Editing an antibody Fv against a bacterial DUF2188 domain-containing protein

Target sequence: MENSSKIHYKGWEIVPLAVPTTDGKWSASCDIERATAEGLEVFEGSTMQFVRDDEDGAIAAACEEAVRQIDNIIANPLVRLA

Starting Fv: VH: QVQLQESGPGLVKPSETLSLTCTVSGFSISNKRWHWVRQAPGKGLEWLGVIDSGGTATYNTPFTSRLTISVDTSKNQFSLKLSSVTAADTAVYYCARMVLLAFDHWGQGTLVTVSS VL: EIVLTQSPDFQSVTPKEKVTITCRASQSVLLLLHWYQQKPDQSPKLLIKHATTLESGIPSRFSGSGSGTDFTLTINSLEAEDAATYYCQQGLQRPYTFGQGTKLEIK

The site combined a helical stretch of the target, from E55 to V67, with a strand carrying I7, H8 and Y9 and the adjoining loops. Antibody residues carry H: or L: for the heavy or light chain and are numbered sequentially along each chain; target residues have no prefix.

At the start, H:R33 formed salt bridges with E55 and D56, and L:R94 formed one with D54. H:L101 lay against D56 and A60, and L:L30 against E64 and V67. Along the strand, L:L31 met I7 and Y9 and L:H50 met I7, while H:L100 rested on nearby S5. All structures and binding changes described here were predicted computationally, not measured. Each trial edited the best design so far, called the template.

1. L:L32I and L:T53Q together came out behind in the prediction. In CDR-L2, the glutamine turned a glancing contact with H8 into hydrogen bonds to the K6 and H8 backbone and packing against I7 and H8. H:L101 also reached I59, but L:I32 lost the leucine's faint contact with A60. These mostly favorable-looking changes did not explain the decline, and neither edit was kept.

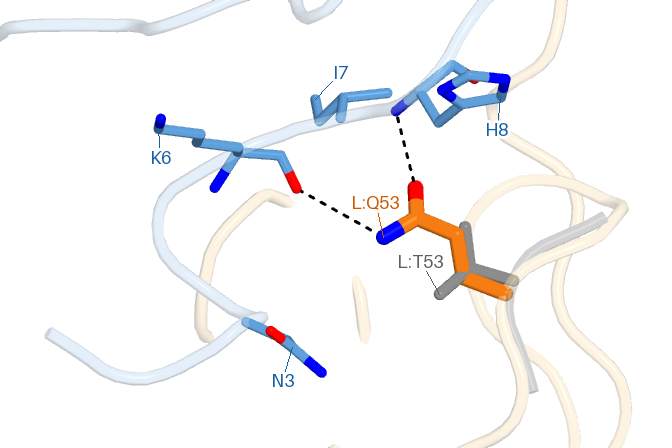
L:T53Q near N3, K6, I7 and H8, with the old side chain gray, the new one orange and target residues blue. Only one of the repeated predictions is pictured each time, with dashes for its possible hydrogen bonds; a bond that most other predictions lack is treated as absent in the text.

2. H:R33Q, in CDR-H1, increased predicted affinity and entered the template. The glutamine gave up the salt bridges to E55 and D56 but still lay against D56, which gained a salt bridge from L:R94 and a hydrogen bond from L:Y96. The shorter, neutral side chain may have let the light chain approach this acidic patch more comfortably.

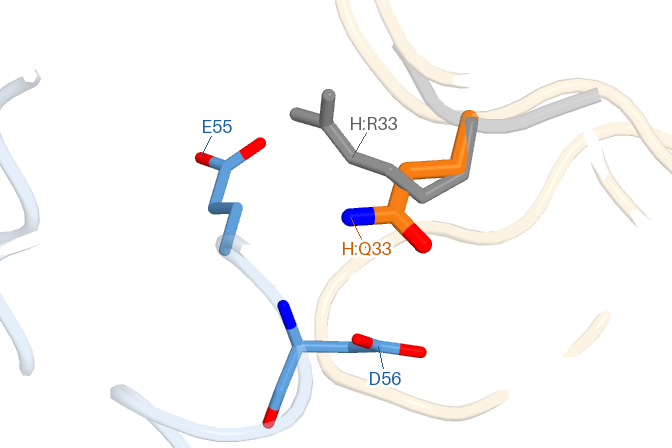
H:R33Q beside E55 and D56.

3. With H:Q33K and L:R94H, the modelled interaction got weaker, and the template stood. The lysine formed salt bridges with D54 and E55, while the histidine in CDR-L3 only grazed D54, losing the arginine's bridges to D54 and D56. The L:Y96 hydrogen bond went too. Charge on the heavy chain apparently could not replace charge on the light chain, although the two effects were not separated.

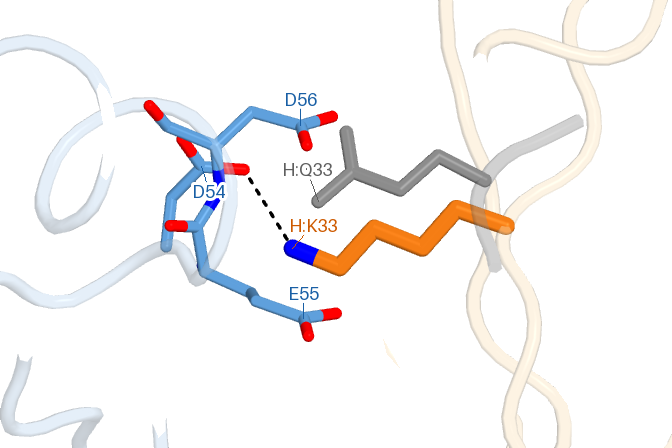
H:Q33K with D54, E55 and D56.

4. L:R94F was predicted to bind far more weakly and was discarded. The variant could not be placed reliably on the target, so its contacts were unknown. Phenylalanine cannot pair with D54 and D56 as arginine had, and a nonpolar ring probably suited those carboxylates poorly.

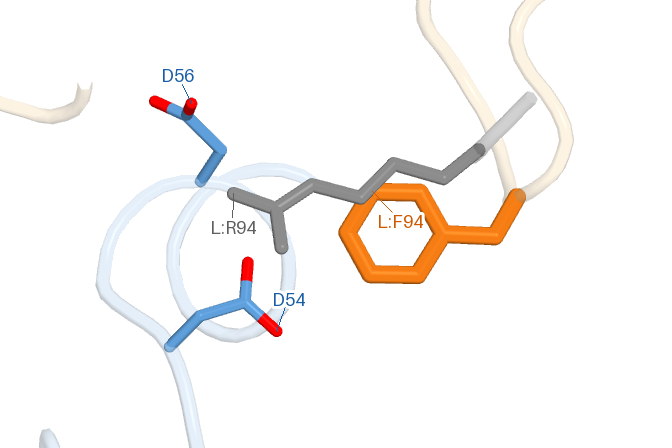
L:R94F with D54 and D56.

5. L:L92V, in CDR-L3, decreased predicted affinity and was dropped. Both side chains merely brushed A60, while H:L100 gained contact with K6 and L:L32 settled against A60. The contacts offered no clear cause, though the shorter, branched valine may have fitted the loop less well.

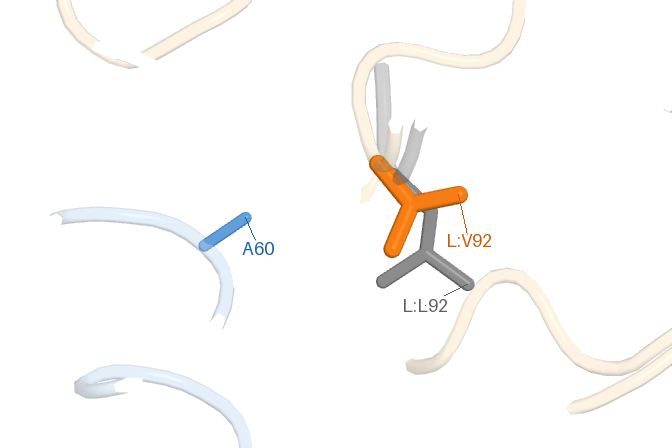
L:L92V next to A60.

6. H:L101Y with L:H50L fell far behind the template in the prediction, leaving no trustworthy pose. The CDR-H3 leucine had lain against D56 and A60, and the CDR-L2 histidine against I7. Tyrosine may have crowded the helix, or leucine may have fitted the strand poorly; either edit could have been responsible.

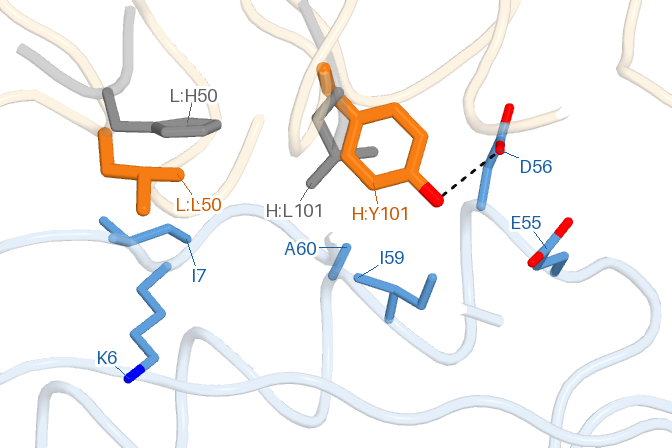
H:L101Y and L:H50L with K6, I7, E55, D56, I59 and A60.

7. L:Y96T was expected to reduce affinity sharply, so the tyrosine stayed. It had hydrogen-bonded to D56 from CDR-L3, whereas threonine made no lasting target contact, and new packing of H:M98 on D56 did not compensate. Beyond that bond, the large ring may have braced the loops where the two chains meet.

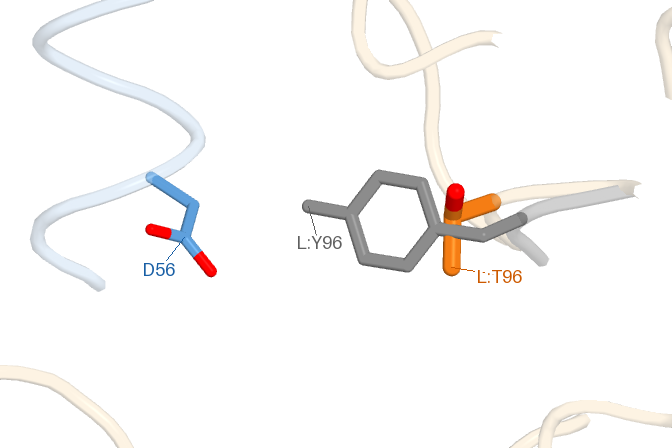
L:Y96T near D56.

8. H:L101H and L:Y96E made the modelled interaction much weaker and were rejected. No dependable pose emerged. Both original residues had contacted D56, so the glutamate may have brought like charges together, while the histidine put a polar ring where leucine had also covered A60. Their shares of the loss were unresolved.

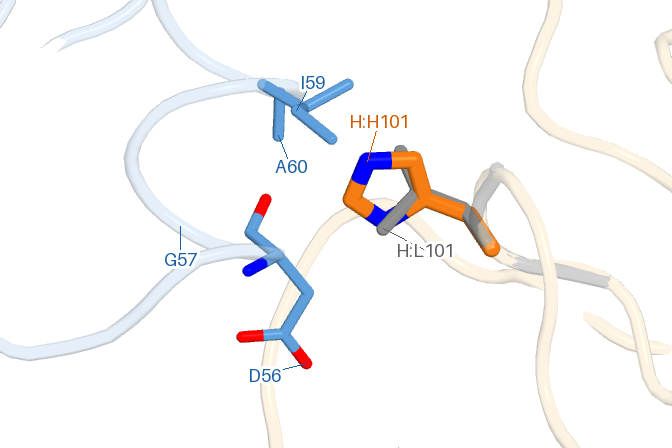
H:L101H, laid onto the template's pose, with D56, G57, I59 and A60.

9. The CDR-L1 pair L:L30V and L:L31P was predicted to bind more tightly, and both edits were carried forward. Position L:30 moved from E64 to Y9, and L:31 from I7 and Y9 to C63 and V67. L:L32 now packed against A60 and C63, and L:L92 against E64, although D56 lost its bonds to L:R94 and L:Y96. Proline restricts the backbone, and the two compact residues together may have seated the loop closer to the helix.

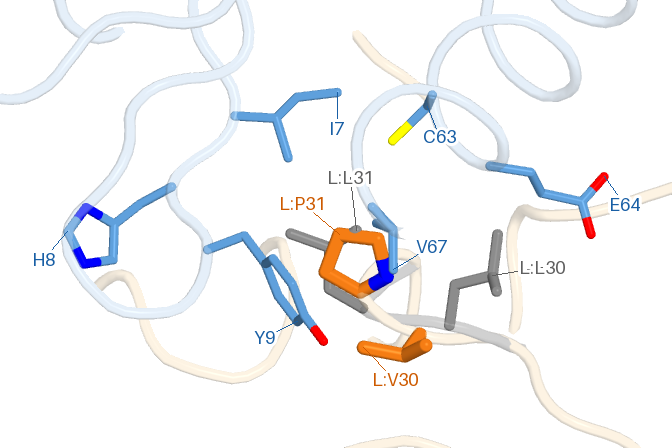
L:L31P and L:L30V among I7, H8, Y9, C63, E64 and V67.

10. H:Q33K with H:G54K left predicted affinity about the same, and the template was retained. H:K33 kept the D56 contact and added a salt bridge to E55. In CDR-H2, where glycine had made no consistent contact, H:K54 hydrogen-bonded to the G24 backbone. Such bonds may only just have repaid the cost of ordering flexible lysines and displacing water.

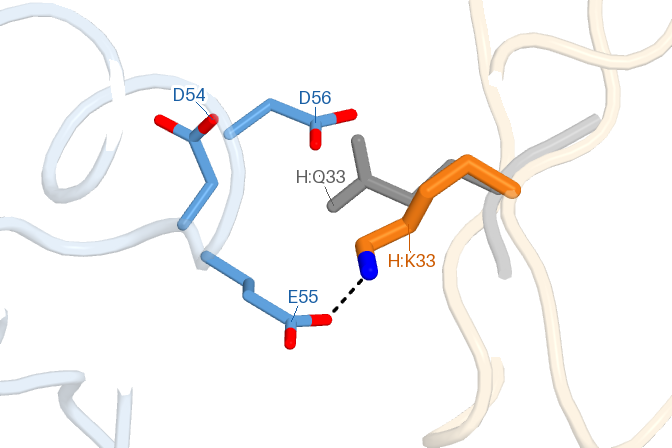
H:Q33K alongside D54, E55 and D56.

11. H:N31L came out roughly level in the prediction and was not adopted. Neither asparagine nor leucine engaged the target steadily from this CDR-H1 position, which probably explained why its polarity mattered so little.

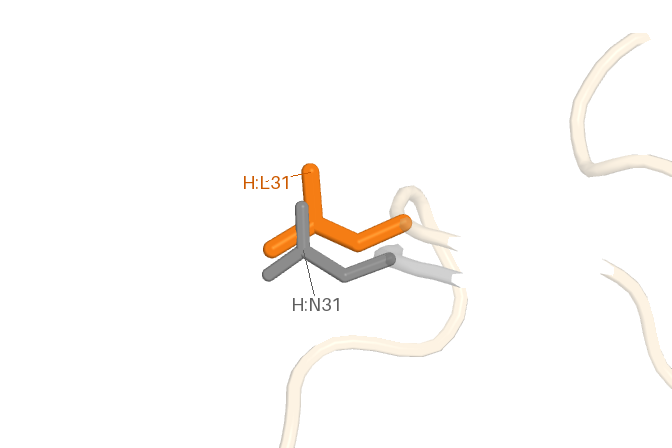
H:N31L, with no target residue close enough to be drawn.

12. Predicted affinity decreased with H:L100I and L:Y96W, and both were set aside. The CDR-H3 isoleucine kept S5 and exchanged K6 for I7 and P16. Tryptophan packed against and hydrogen-bonded to D56, which tyrosine by then only skimmed, and H:D52 gained a hydrogen bond to W26. However, L:P31 and L:L32 both left C63, suggesting that the new contacts came at the expense of more valuable packing on the helix.

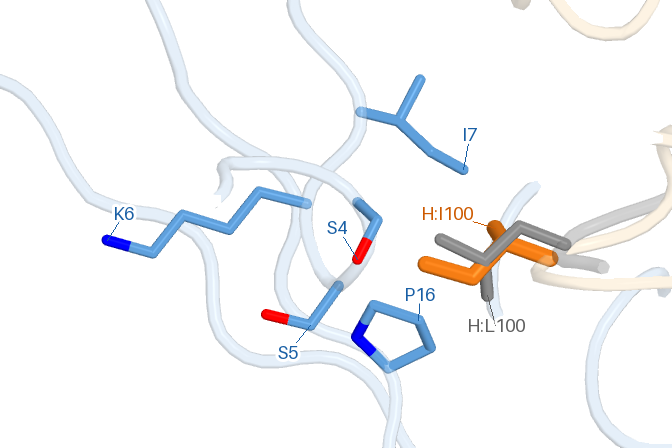
H:L100I with S4, S5, K6, I7 and P16.

13. L:V30I left the modelled interaction essentially unchanged, so valine remained. Both residues rested against Y9, and isoleucine's extra carbon found no new partner. Either branched, nonpolar side chain seemed adequate beside that ring.

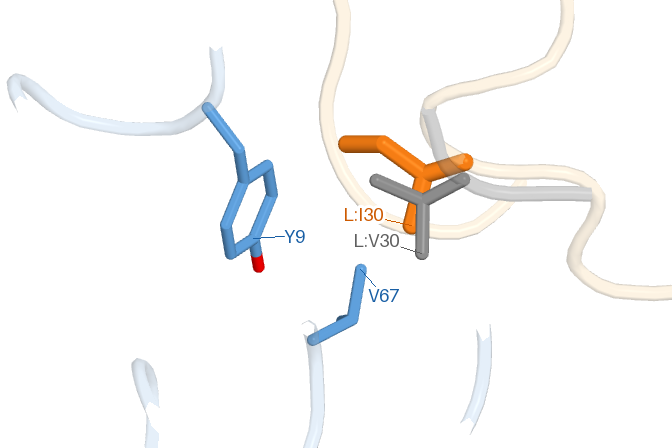
L:V30I beside Y9 and V67.

14. H:T58G with L:L92F was expected to enhance affinity and became the template. Position H:58, in CDR-H2, had no stable target contact before or after, and phenylalanine lay against E64 as leucine had. Nearby, L:V30 moved from Y9 to E64 and V67, while L:P31 picked up Y9. The broader ring may have helped settle CDR-L1 on the helix, but an indirect contribution from the glycine could not be excluded.

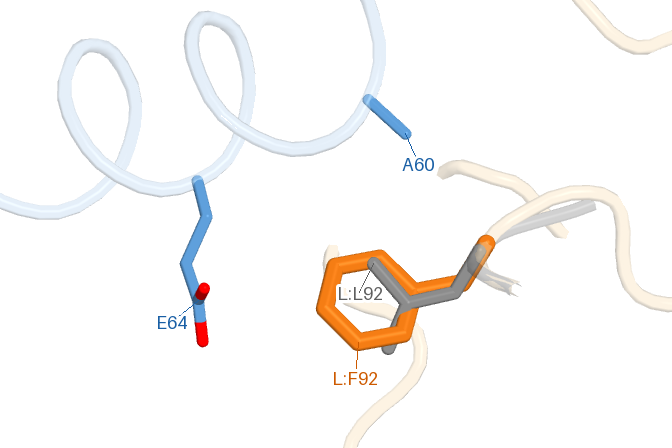
L:L92F with A60 and E64.

15. L:T53L weakened the modelled interaction and was not kept. Threonine had lightly touched N3 and H8, whereas leucine held no persistent contact. A small polar residue may have suited this edge of the site, which would also fit the glutamine result in trial 1, though that involved a second edit.

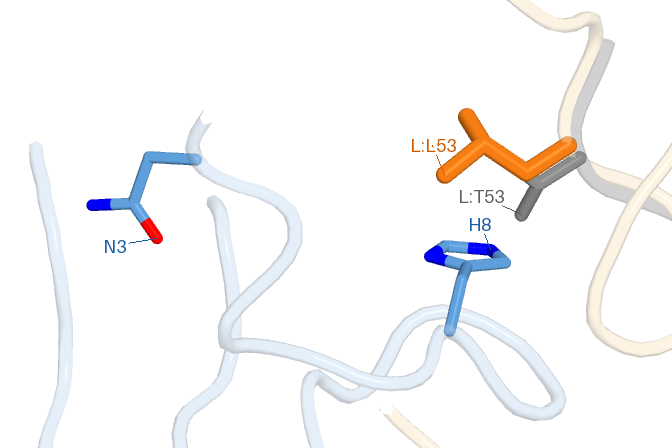
L:T53L near N3 and H8.

16. H:Q33K with L:F92Y was predicted to bind about as tightly as the template, which stayed. The lysine again bridged to E55 while touching D56, and tyrosine kept the ring against E64 while adding a hydrogen bond to it. As in trial 10, extra polar bonds brought no evident benefit, perhaps because water already satisfied these carboxylates.

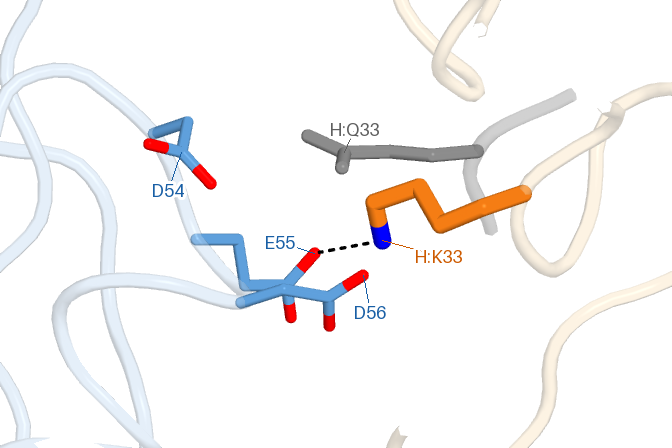
H:Q33K shown with D54, E55 and D56.

17. With H:M98Y and L:P31W, predicted affinity decreased steeply, and the pair was rejected. In CDR-H3, tyrosine only grazed D56, as methionine had. Tryptophan retained proline's contacts with C63 and V67 but exchanged Y9 for I7 and I14; the pose shifted, and L:L32 lost C63. The bulky indole may have levered the loop out of position, though the tyrosine could also have contributed.

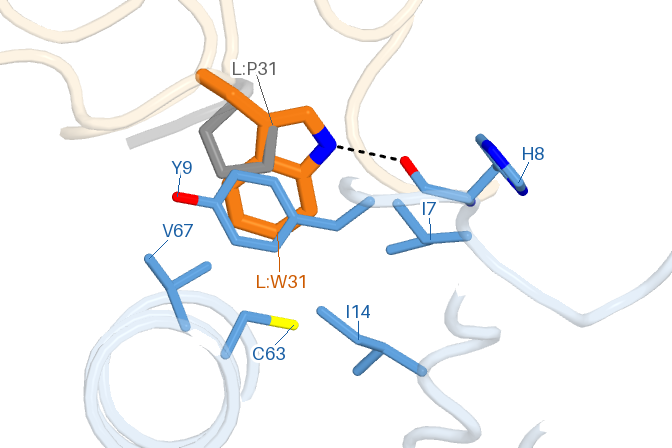
L:P31W among I7, H8, Y9, I14, C63 and V67.

The best design was the one from trial 14, carrying H:R33Q, H:T58G, L:L30V, L:L31P and L:L92F. It was predicted to bind far more tightly than the starting Fv, with a confidently modelled interface.

Final Fv: VH: QVQLQESGPGLVKPSETLSLTCTVSGFSISNKQWHWVRQAPGKGLEWLGVIDSGGTAGYNTPFTSRLTISVDTSKNQFSLKLSSVTAADTAVYYCARMVLLAFDHWGQGTLVTVSS VL: EIVLTQSPDFQSVTPKEKVTITCRASQSVVPLLHWYQQKPDQSPKLLIKHATTLESGIPSRFSGSGSGTDFTLTINSLEAEDAATYYCQQGFQRPYTFGQGTKLEIK

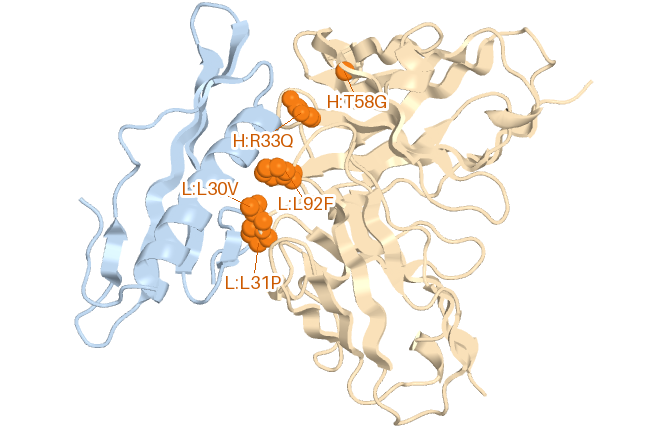
The whole final complex, with the target pale blue, the binder pale orange and side chains that differ from the start as orange spheres.

Against this target, the predictions favored compact, nonpolar packing along the helix: L:V30 on E64 and V67, L:P31 on C63, V67 and the strand's Y9, and L:L32 on A60 and C63. Isoleucine served about equally at L:30, and an aromatic ring at L:92, phenylalanine or tyrosine, fitted against E64. At the acidic end, they favored arginine at L:94 paired with D54, tyrosine retained at L:96, and glutamine over arginine at H:33 beside D56. H:L101 on D56, H:L100 on S5 and K6, and L:H50 on I7 completed the interface.

The predictions disfavored replacing the charge at L:94 with a nonpolar ring, shrinking L:Y96 or the side chain at L:92, and placing leucine at L:53. Bulk at L:31 and polar rings at H:101 also looked costly, though only in paired edits. Additional salt bridges and hydrogen bonds were no reliable route to higher predicted affinity, and preserving the close fit around C63 appeared to matter more.